# Side-chain swaps in a nanobody against an EssD-like protein

The target is a type VII secretion system protein containing an EssD-like domain, possibly represented here by a single domain.

Target sequence: MVKGSDNFAGATRISNRVEYGDHYTRVDRKKVLKSNVEYMTPEGYLYKTDGHGRITHVEGDLSLGAAKRNNYAQRNVEGKNPGDDGGHLIASIFKGSGDIDNLVPMNANLNRYGEYRALERRWEQALKAVPPKDVKVKIQPVYRGDSHRPTEFQVEYKIGNNEWILDRLPNP

Starting nanobody binder, numbered sequentially along the chain: QVQLVESGGGLVQAGGSLRLSCAASGSSDRSYLMGWYRQAPGKQRELVAAIGYYGGINYADSVKGRFTLSRDNAKNTVYLQMNSLKPEDTAVYYCNVALGEEYWGQGTQVTVSS

Co-folded model of the target and the binder:
């Protein structure tokens, strides 16, 4: 059962859904995400933002492809600690956007070598299997206070007909 | 804005069982991760179990096979069934909800006597 659509589908239908492209605004001449909106990418990834304009939710069915990286956007992600990456919530190999609508501050080791990277590889391998296995994901960055840097990523995913798995990934 | 109402807890002999519950309210977005943490005297708060909206569950190794976490999405309530309790399970148990930010219950004492 797709339970995520019960209250959320009702809230989504009568709430703050914006068209993709209209999910940005400007603060002090900088492009930022609109607060308290939902937006869906052409690839079918649904995102939500909170009152601070922070991404709190992304979900969708993964598919293989490529999206362009944006070095300027990655460098300028709000809330980075020194040495952080502008990490993709949905990797570019799954056609995740290279812009701030899919980027958060992420510990470089977590992003490049750690558990987040390991999950992305597992999902890629599932999609490349013969026959291919469906991969469904929900990623929820968690924040503290007014920081735009997540303290942790909560990742719920399902590969093929397996049970849903929940991984909690600290963002040191 | 998320409010948490915890219930359960108390004193039980080793080998016994307790059931904790936590109901969350106050947010229109109900896709939060829900779970339980515990803190024993002189120790840091540690995860016991967490459950996602779609039913993915994460248990601490120390409670696997003894504790069962379940979730009623219609009531926005999480339940922790604690079986085969041991004295080392003695702690204050805190309901935790995460959606963008974390929210915590007031805590409920669980005491397991020998």
């Amino acid at each position: 059962m797709v339970k995520g659509s019960d209250n959320f589908a009702g809230a989504t239908r009568i709430s703050n859904r914006v068209e993709y492209g209209d999910h940005y605004t400007r603060v002090d001449r900088k492009k930022v995400l609109k607060s308290n909106v939902e937006y869906m990418t052409p690839e079918g990834y649904l995102y939500k933002t909170d009152g601070h304009g922070r991404i709190t939710h992304v979900e969708g069915d993964l598919s293989l492809g490529a999206a362009k990286r944006n070095n300027y956007a990655q460098r300028n992600v709000e809330g980075k600690n020194p040495g952080d990456d502008g990490g993709h919530l949905i990797a570019s190999i799954f056609k995740g956007s290279g812009d701030i609508d899919n980027l958060v501050p992420m510990n470089a080791n977590l992003n490049r070598y750690g558990e987040y990277r390991a999950l992305e590889r597992r999902w890629e391998q599932a999609l490349k299997a013969v026959p291919p296995k469906d991969v469904k994901v929900k990623i929820q960055p968690v924040y503290r206070g007014d920081s735009h840097r997540p303290t942790e990523f909560q990742v719920e995913y399902k590969i093929g007909n397996n049970e849903w798995i929940l991984d909690r990934l600290p963002n040191p | 804005q998320v409010q948490l109402v915890e219930s359960g807890g108390g004193l039980v002999q080793a080998g016994g069982s307790l059931r904790l519950s936590c109901a969350a309210s106050g947010s229109s977005d109900r896709s939060y991760l829900m779970g339980w943490y515990r803190q024993a005297p002189g120790k840091q708060r540690e995860l016991v179990a967490a459950i996602g909206y779609y039913g993915g569950i994460n248990y601490a190794d120390s409670v696997k096979g003894r504790f069962t976490l379940s979730r009623d999405n219609a009531k926005n309530t999480v339940y922790l069934q604690m079986n085969s309790l041991k004295p080392e399970d003695t702690a204050v148990y805190y309901c935790n909800v995460a959606l963008g930010e974390e929210y915590w219950g007031q805590g409920t004492q669980v005491t397991v006597s020998s």

All structures and binding effects described here are inferred by computation, not observed in experiments.

## 1. Positions 98 and 99

Once the binder's CDR3 is changed from alanine 98 to aspartate and leucine 99 to threonine, the predicted interaction is severely undermined relative to the starting design, which remains the reference. Ala98 grazes target Val142 and Gln154, and Leu99 grazes target Gln140. The candidate has no reliable pose, and such light contacts do not explain why.

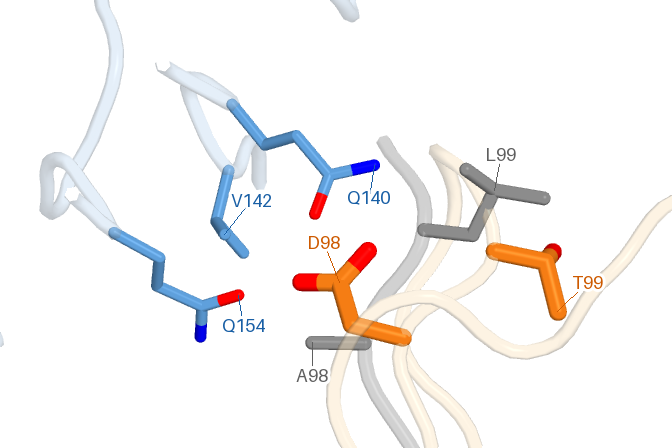
Asp98 and Thr99 are overlaid on the reference pose near target Gln140, Val142 and Gln154, with old side chains gray, new ones orange and target residues blue. Here and below, any dashes link polar atoms that lie close in one sampled model; the text goes by what most predictions agree on, which may be fewer bonds.

## 2. Positions 51, 53, 54 and 102

The candidate carrying isoleucine 51 to leucine, tyrosine 53 to phenylalanine, tyrosine 54 to phenylalanine and glutamate 102 to leucine computationally binds less favorably than the reference. In CDR2, Leu51 still brushes target Leu166, and both phenylalanines keep their backbone hydrogen bonds to target Glu156. However, Phe54 loses the hydrogen bond to target Glu59, and Leu102 in CDR3 loses the salt bridge to target Arg144. Either loss may contribute.

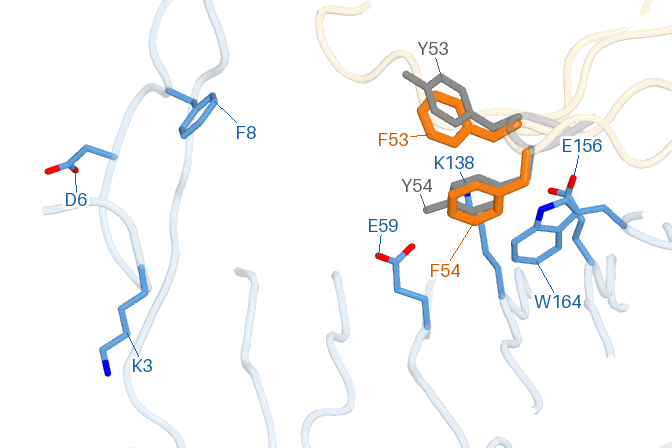
Phe53 and Phe54 are shown with target Glu59, Lys138, Glu156 and Trp164.

## 3. Positions 28, 29, 53 and 100

Swapping serine 28 to isoleucine, aspartate 29 to phenylalanine, tyrosine 53 to phenylalanine and glycine 100 to alanine would seem to leave predicted affinity far lower. No dependable pose emerges. Phenylalanine cannot reproduce the salt bridge from Asp29 in CDR1 to target Lys48, and alanine may disturb the backbone pairing of Gly100 with target Tyr143.

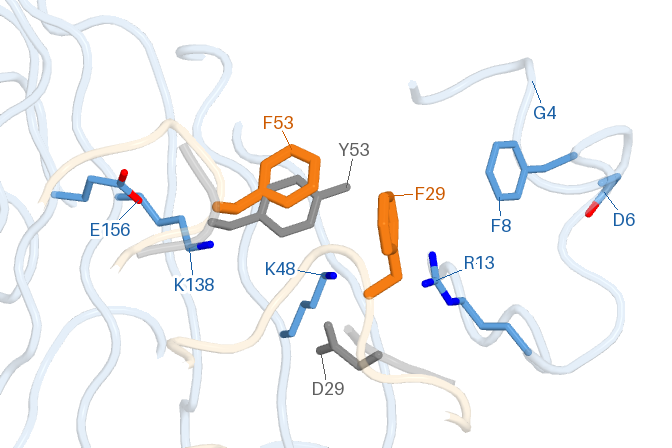
Phe29 and Phe53 are shown with target Lys48, Lys138 and Glu156.

## 4. Positions 54 and 100

If the swaps tyrosine 54 to lysine and glycine 100 to alanine are applied, binding is expected to fall sharply. Both residues keep their backbone hydrogen bonds, but the pose shifts. Lys54 still lies against target Lys138, Glu156 and Trp164, without the bond to Glu59. A flexible, charged chain probably suits this surface less well than a flat ring.

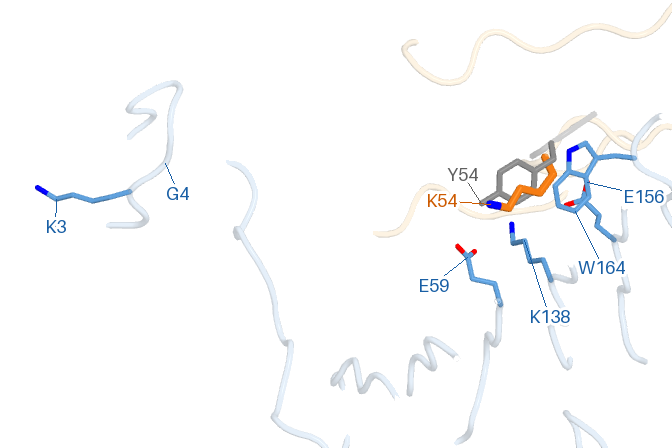
Lys54 is shown with target Glu59, Lys138, Glu156 and Trp164.

## 5. Positions 31, 50, 99 and 100

The candidate with serine 31 to histidine, alanine 50 to leucine, leucine 99 to histidine and glycine 100 to valine is predicted to bind much worse. His31 keeps a backbone hydrogen bond to target Gln140 but loses the one to Lys138, and His99 makes no stable contact. Leu50 gains packing against target Arg168, and Val100 against target Thr56, so added packing alone appears insufficient.

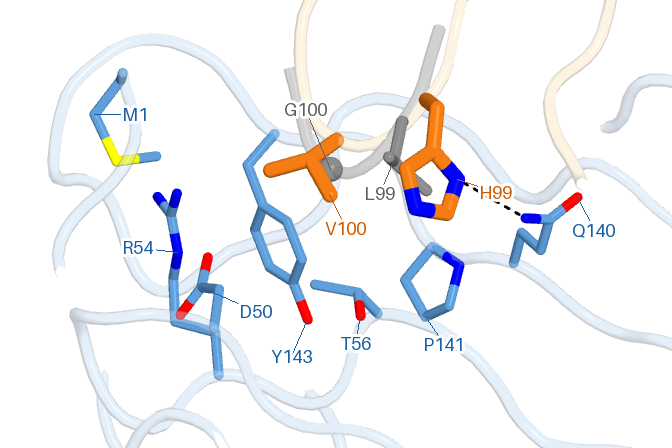
His99 and Val100 are shown with target Thr56, Gln140 and Tyr143.

## 6. Positions 56 and 101

Once the swaps glycine 56 to tryptophan and glutamate 101 to methionine are made, the modelled interaction is greatly weakened, and the pose is uncertain. Gly56 is one of a run of CDR2 residues whose backbone bonds to target Glu156, an arrangement that may depend on glycine's flexibility. Methionine also removes the charge through which Glu101 pairs with target Arg54.

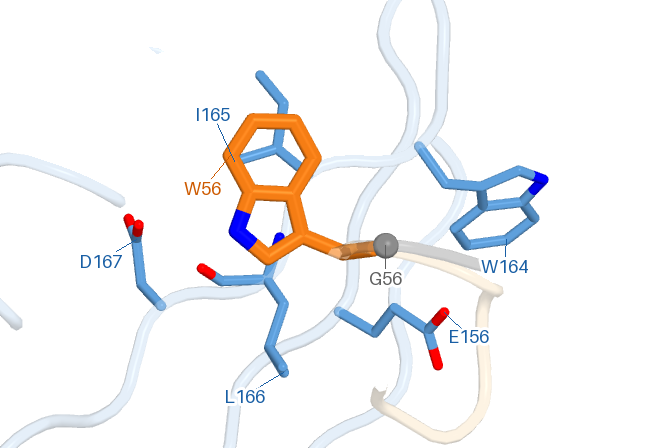
Trp56 is overlaid on the reference pose near target Glu156, Trp164 and Leu166.

## 7. Positions 28, 30, 53 and 56

With serine 28 to leucine, arginine 30 to threonine, tyrosine 53 to histidine and glycine 56 to tyrosine, computed binding compares very unfavorably with the reference. The candidate cannot be placed reliably. Ser28 and Arg30 have no persistent contacts to lose, so suspicion falls on the two CDR2 swaps, both at residues whose backbone holds target Glu156.

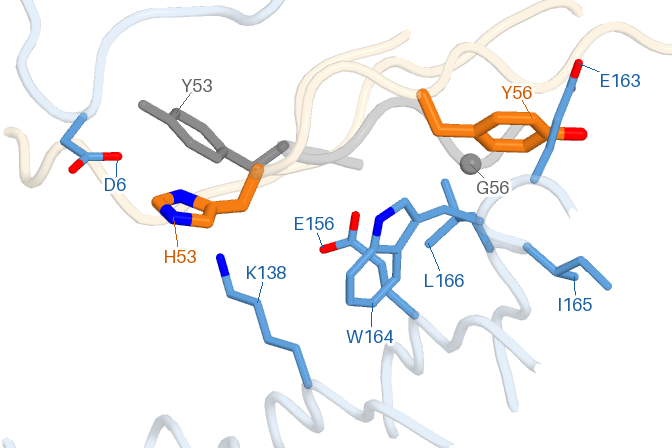
His53 and Tyr56 are shown with target Glu156, Trp164 and Leu166.

## 8. Positions 30 and 100

Changing arginine 30 to lysine and glycine 100 to proline appears to lower predicted affinity. Neither residue at position 30 engages the target steadily. Proline, which lacks an amide hydrogen, loses the backbone bond to target Tyr143 and only skims Asp50, Thr56 and Tyr143. The neighboring salt bridge from Glu101 to target Arg54 also disappears, suggesting that CDR3 is disturbed.

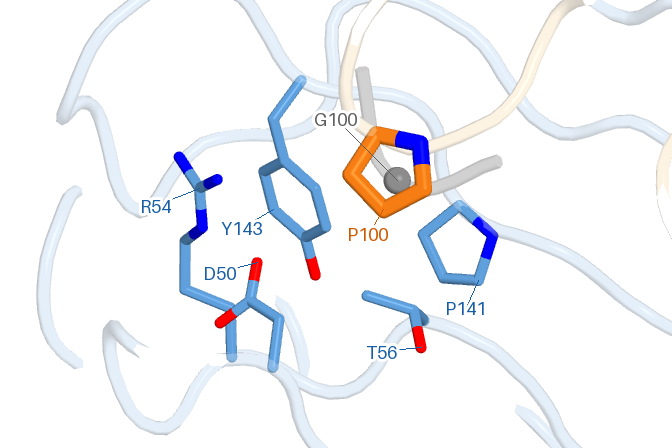
Pro100 is shown with target Asp50, Arg54, Thr56 and Tyr143.

## 9. Positions 31, 54, 55 and 100

If the binder takes serine 31 to threonine, tyrosine 54 to phenylalanine, glycine 55 to aspartate and glycine 100 to isoleucine, predicted binding drops steeply. No pose is convincing. All four original residues make backbone hydrogen bonds to the target. Replacing two glycines may strain the loops, and Asp55 would bring a negative charge toward target Glu156.

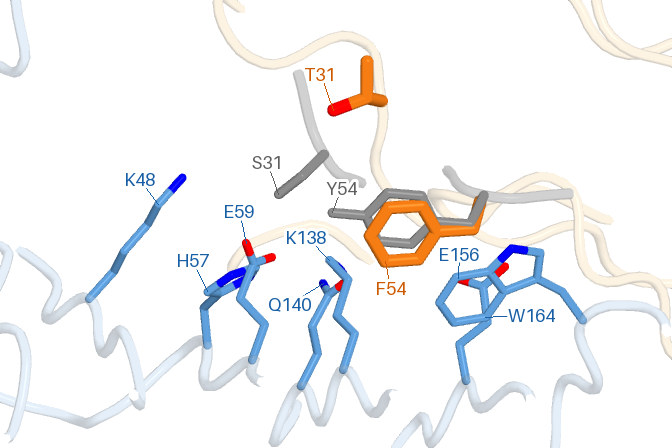
Thr31 and Phe54 are shown with target Lys138, Gln140, Glu156 and Trp164.

## 10. Positions 29, 30, 50 and 54

Combining aspartate 29 to alanine, arginine 30 to glycine, alanine 50 to isoleucine and tyrosine 54 to phenylalanine gives a much poorer predicted binder. Ile50 packs against target Leu166 and Arg168, and Phe54 retains the ring's packing. Yet the bond to target Glu59 is gone, and Ala29 loses the salt bridge to target Lys48, plausibly costing CDR1 an anchor.

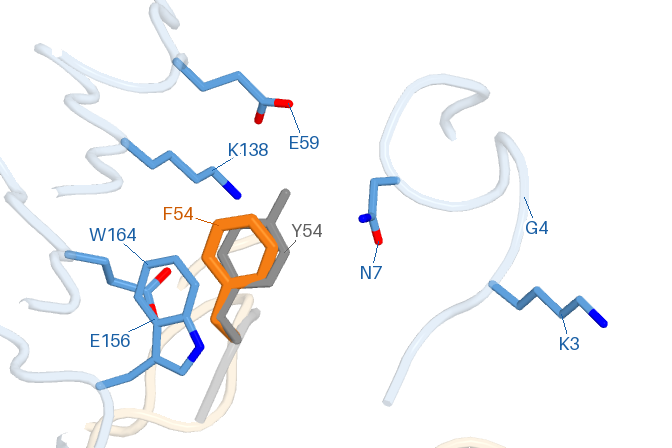
Phe54 is shown with target Glu59, Lys138, Glu156 and Trp164.

## 11. Positions 52 and 54

Once the swaps glycine 52 to lysine and tyrosine 54 to methionine are introduced, the computed interaction is badly undermined, with no trustworthy pose. Gly52 lies just within reach of target Glu156 and Leu166, where there may be little room for a side chain. Methionine also gives up the ring that rests on target Lys138 and Trp164.

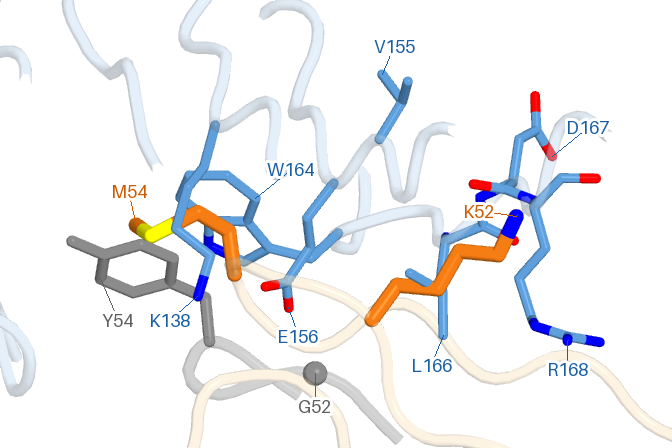
Lys52 and Met54 are overlaid on the reference pose near target Glu156, Trp164 and Leu166.

## 12. Positions 33, 54, 58 and 98

The candidate carrying leucine 33 to threonine, tyrosine 54 to phenylalanine, asparagine 58 to isoleucine and alanine 98 to lysine computationally binds more favorably, and it becomes the reference. Where alanine made only light contact, Lys98 packs against target Val142, Glu152 and Gln154 and forms a salt bridge with Glu152, despite lying near the like-charged Arg168. That acidic partner may also explain the earlier result with Asp98.

Ile58 trades a hydrogen bond to the backbone of target Leu166 for packing on both Leu166 and Asp167. Thr33 keeps target Gln154 but releases Leu166. Phe54 preserves its packing without the bond to target Glu59, and the framework's Tyr37 loses its bond to target Arg168, so both bonds seem dispensable here. Lys98 and Ile58 are plausible sources of the gain, but neither is tested alone.

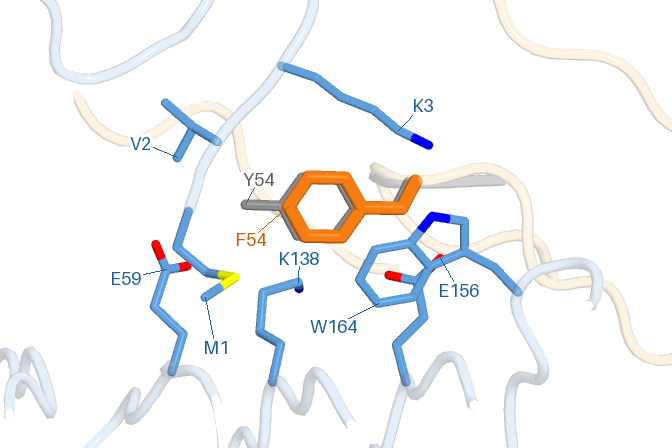
Phe54 is shown with target Glu59, Lys138, Glu156 and Trp164.

## 13. Positions 31, 52, 56 and 101

Swapping serine 31 to threonine, glycine 52 to glutamate, glycine 56 to serine and glutamate 101 to threonine would seem to leave predicted affinity far below that of the new reference. The pose is unresolved. Two CDR2 glycines gain side chains beside target Glu156, possibly crowding the loop, and Thr101 cannot form the salt bridge with target Arg54.

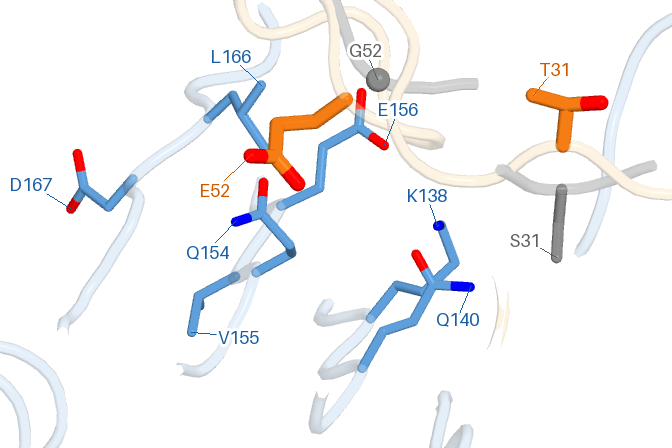
Thr31 and Glu52 are overlaid on the reference pose near target Gln140, Glu156 and Leu166.

## 14. Positions 31, 54, 100 and 102

If the swaps serine 31 to glycine, phenylalanine 54 to serine, glycine 100 to glutamine and glutamate 102 to aspartate are applied, expected binding declines greatly. No credible pose is found. Serine is probably too small to cover target Lys138 and Trp164, and Gln100 may upset the pairing with target Tyr143. Asp102 retains a negative charge at a position that now lies near target Glu152.

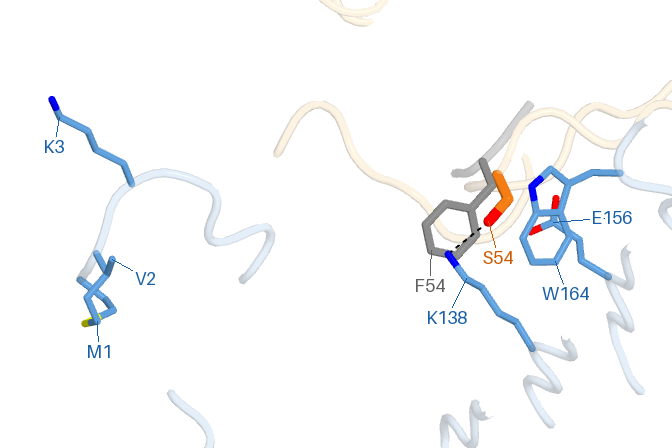
Ser54 is shown with target Lys138, Glu156 and Trp164.

## 15. Positions 32 and 53

The candidate with tyrosine 32 to asparagine and tyrosine 53 to phenylalanine is predicted to bind better, and both swaps enter the reference. Asn32 lightly touches target Lys138 and Gln140, whereas tyrosine had no lasting contact. Phe53 keeps its backbone bond to target Glu156 but gives up the packing and hydrogen bond that Tyr53 makes with target Asp6 in the preceding reference. Ser31 also loses its backbone bond to target Lys138. These contacts do not readily explain the gain.

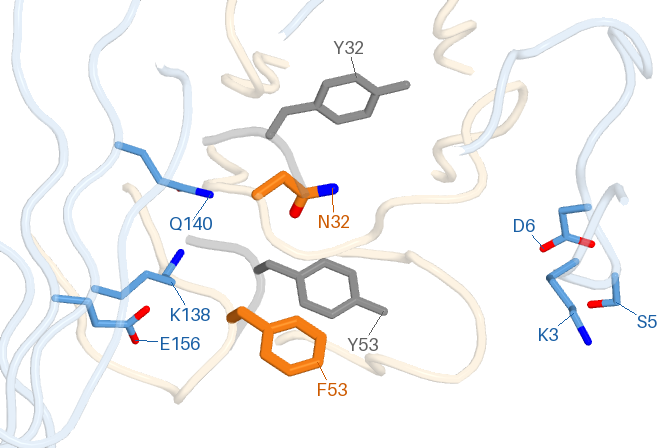
Asn32 and Phe53 are shown with target Asp6, Lys138, Gln140 and Glu156.

## 16. Positions 33, 51, 55 and 101

Once the swaps threonine 33 to isoleucine, isoleucine 51 to leucine, glycine 55 to threonine and glutamate 101 to leucine are made, the predicted interaction is much weakened and no pose is secure. The first two modestly alter residues beside target Gln154 and Leu166. Likelier causes are Thr55, which may distort the backbone around target Glu156, and Leu101, which offers no charge to target Arg54.

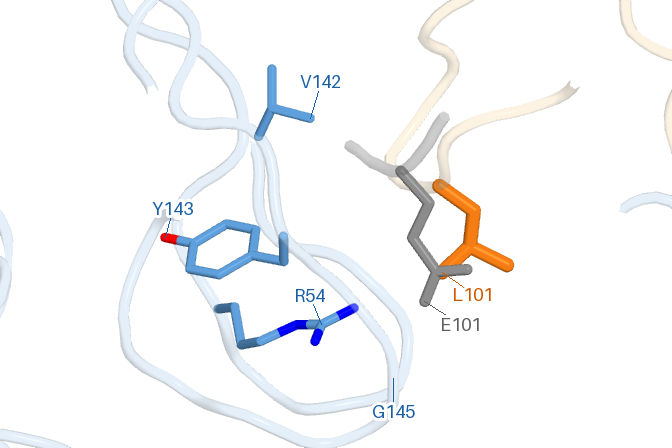
Leu101 is overlaid on the reference pose near target Arg54, Val142 and Tyr143.

## 17. Positions 52 and 54

With glycine 52 to leucine and phenylalanine 54 to leucine, computed binding is far less favorable than in the reference, and placement is unreliable. Leu52 may crowd target Glu156 and Leu166. Leu54 remains hydrophobic but lacks the flat face that phenylalanine presents to target Lys138 and Trp164.

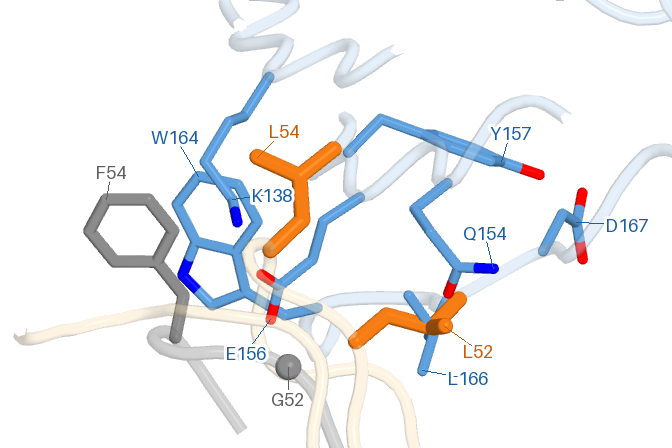
Leu52 and Leu54 are overlaid on the reference pose near target Lys138, Glu156, Trp164 and Leu166.

## 18. Positions 29 and 52

Changing aspartate 29 to glycine and glycine 52 to leucine appears to reduce predicted affinity greatly, again without a dependable pose. Phe54 is intact this time, which strengthens the suspicion that position 52 needs glycine. However, the salt bridge to target Lys48 is also removed, so the causes cannot be separated.

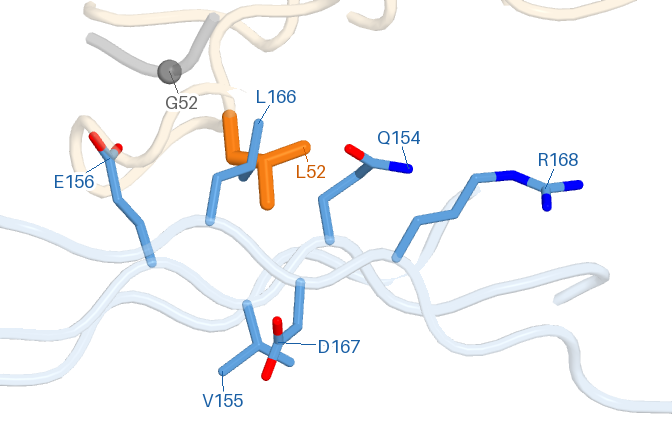
Leu52 is overlaid on the reference pose near target Gln154, Glu156 and Leu166.

## What the predictions favor

The best design is candidate 15, which inherits the swaps of candidate 12. It has a confidently modelled interface and is predicted to bind far better than the starting design.

Final sequence: QVQLVESGGGLVQAGGSLRLSCAASGSSDRSNTMGWYRQAPGKQRELVAAIGFFGGIIYADSVKGRFTLSRDNAKNTVYLQMNSLKPEDTAVYYCNVKLGEEYWGQGTQVTVSS

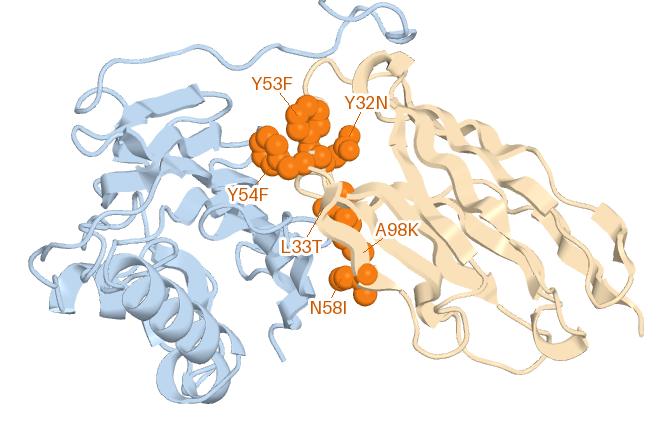
The final complex shows the target in pale blue, the binder in pale orange and the side chains that differ from the start as orange spheres.

The predictions favor a CDR2 whose backbone, from position 53 to 56, hydrogen-bonds to target Glu156. Glycines at 52, 55 and 56 appear to support this arrangement. Position 54 suits an aromatic ring against target Lys138 and Trp164, with no apparent need for a hydroxyl, and hydrophobic Ile58 fits against target Leu166 and Asp167.

Complementary charges are favored on either side: Asp29 with target Lys48, Lys98 with target Glu152, and Glu101 with target Arg54. Small residues complete the interface, with Ser31 bonding to target His57 and Gln140, Thr33 packing on target Gln154, and Gly100 pairing with the backbone of target Tyr143.

Because every candidate combines swaps, the role of each position remains an inference. With that limit, the predictions argue against adding side chains at these four glycines, removing the ring at 54, neutralizing 29 or 101, or placing an acid at 98.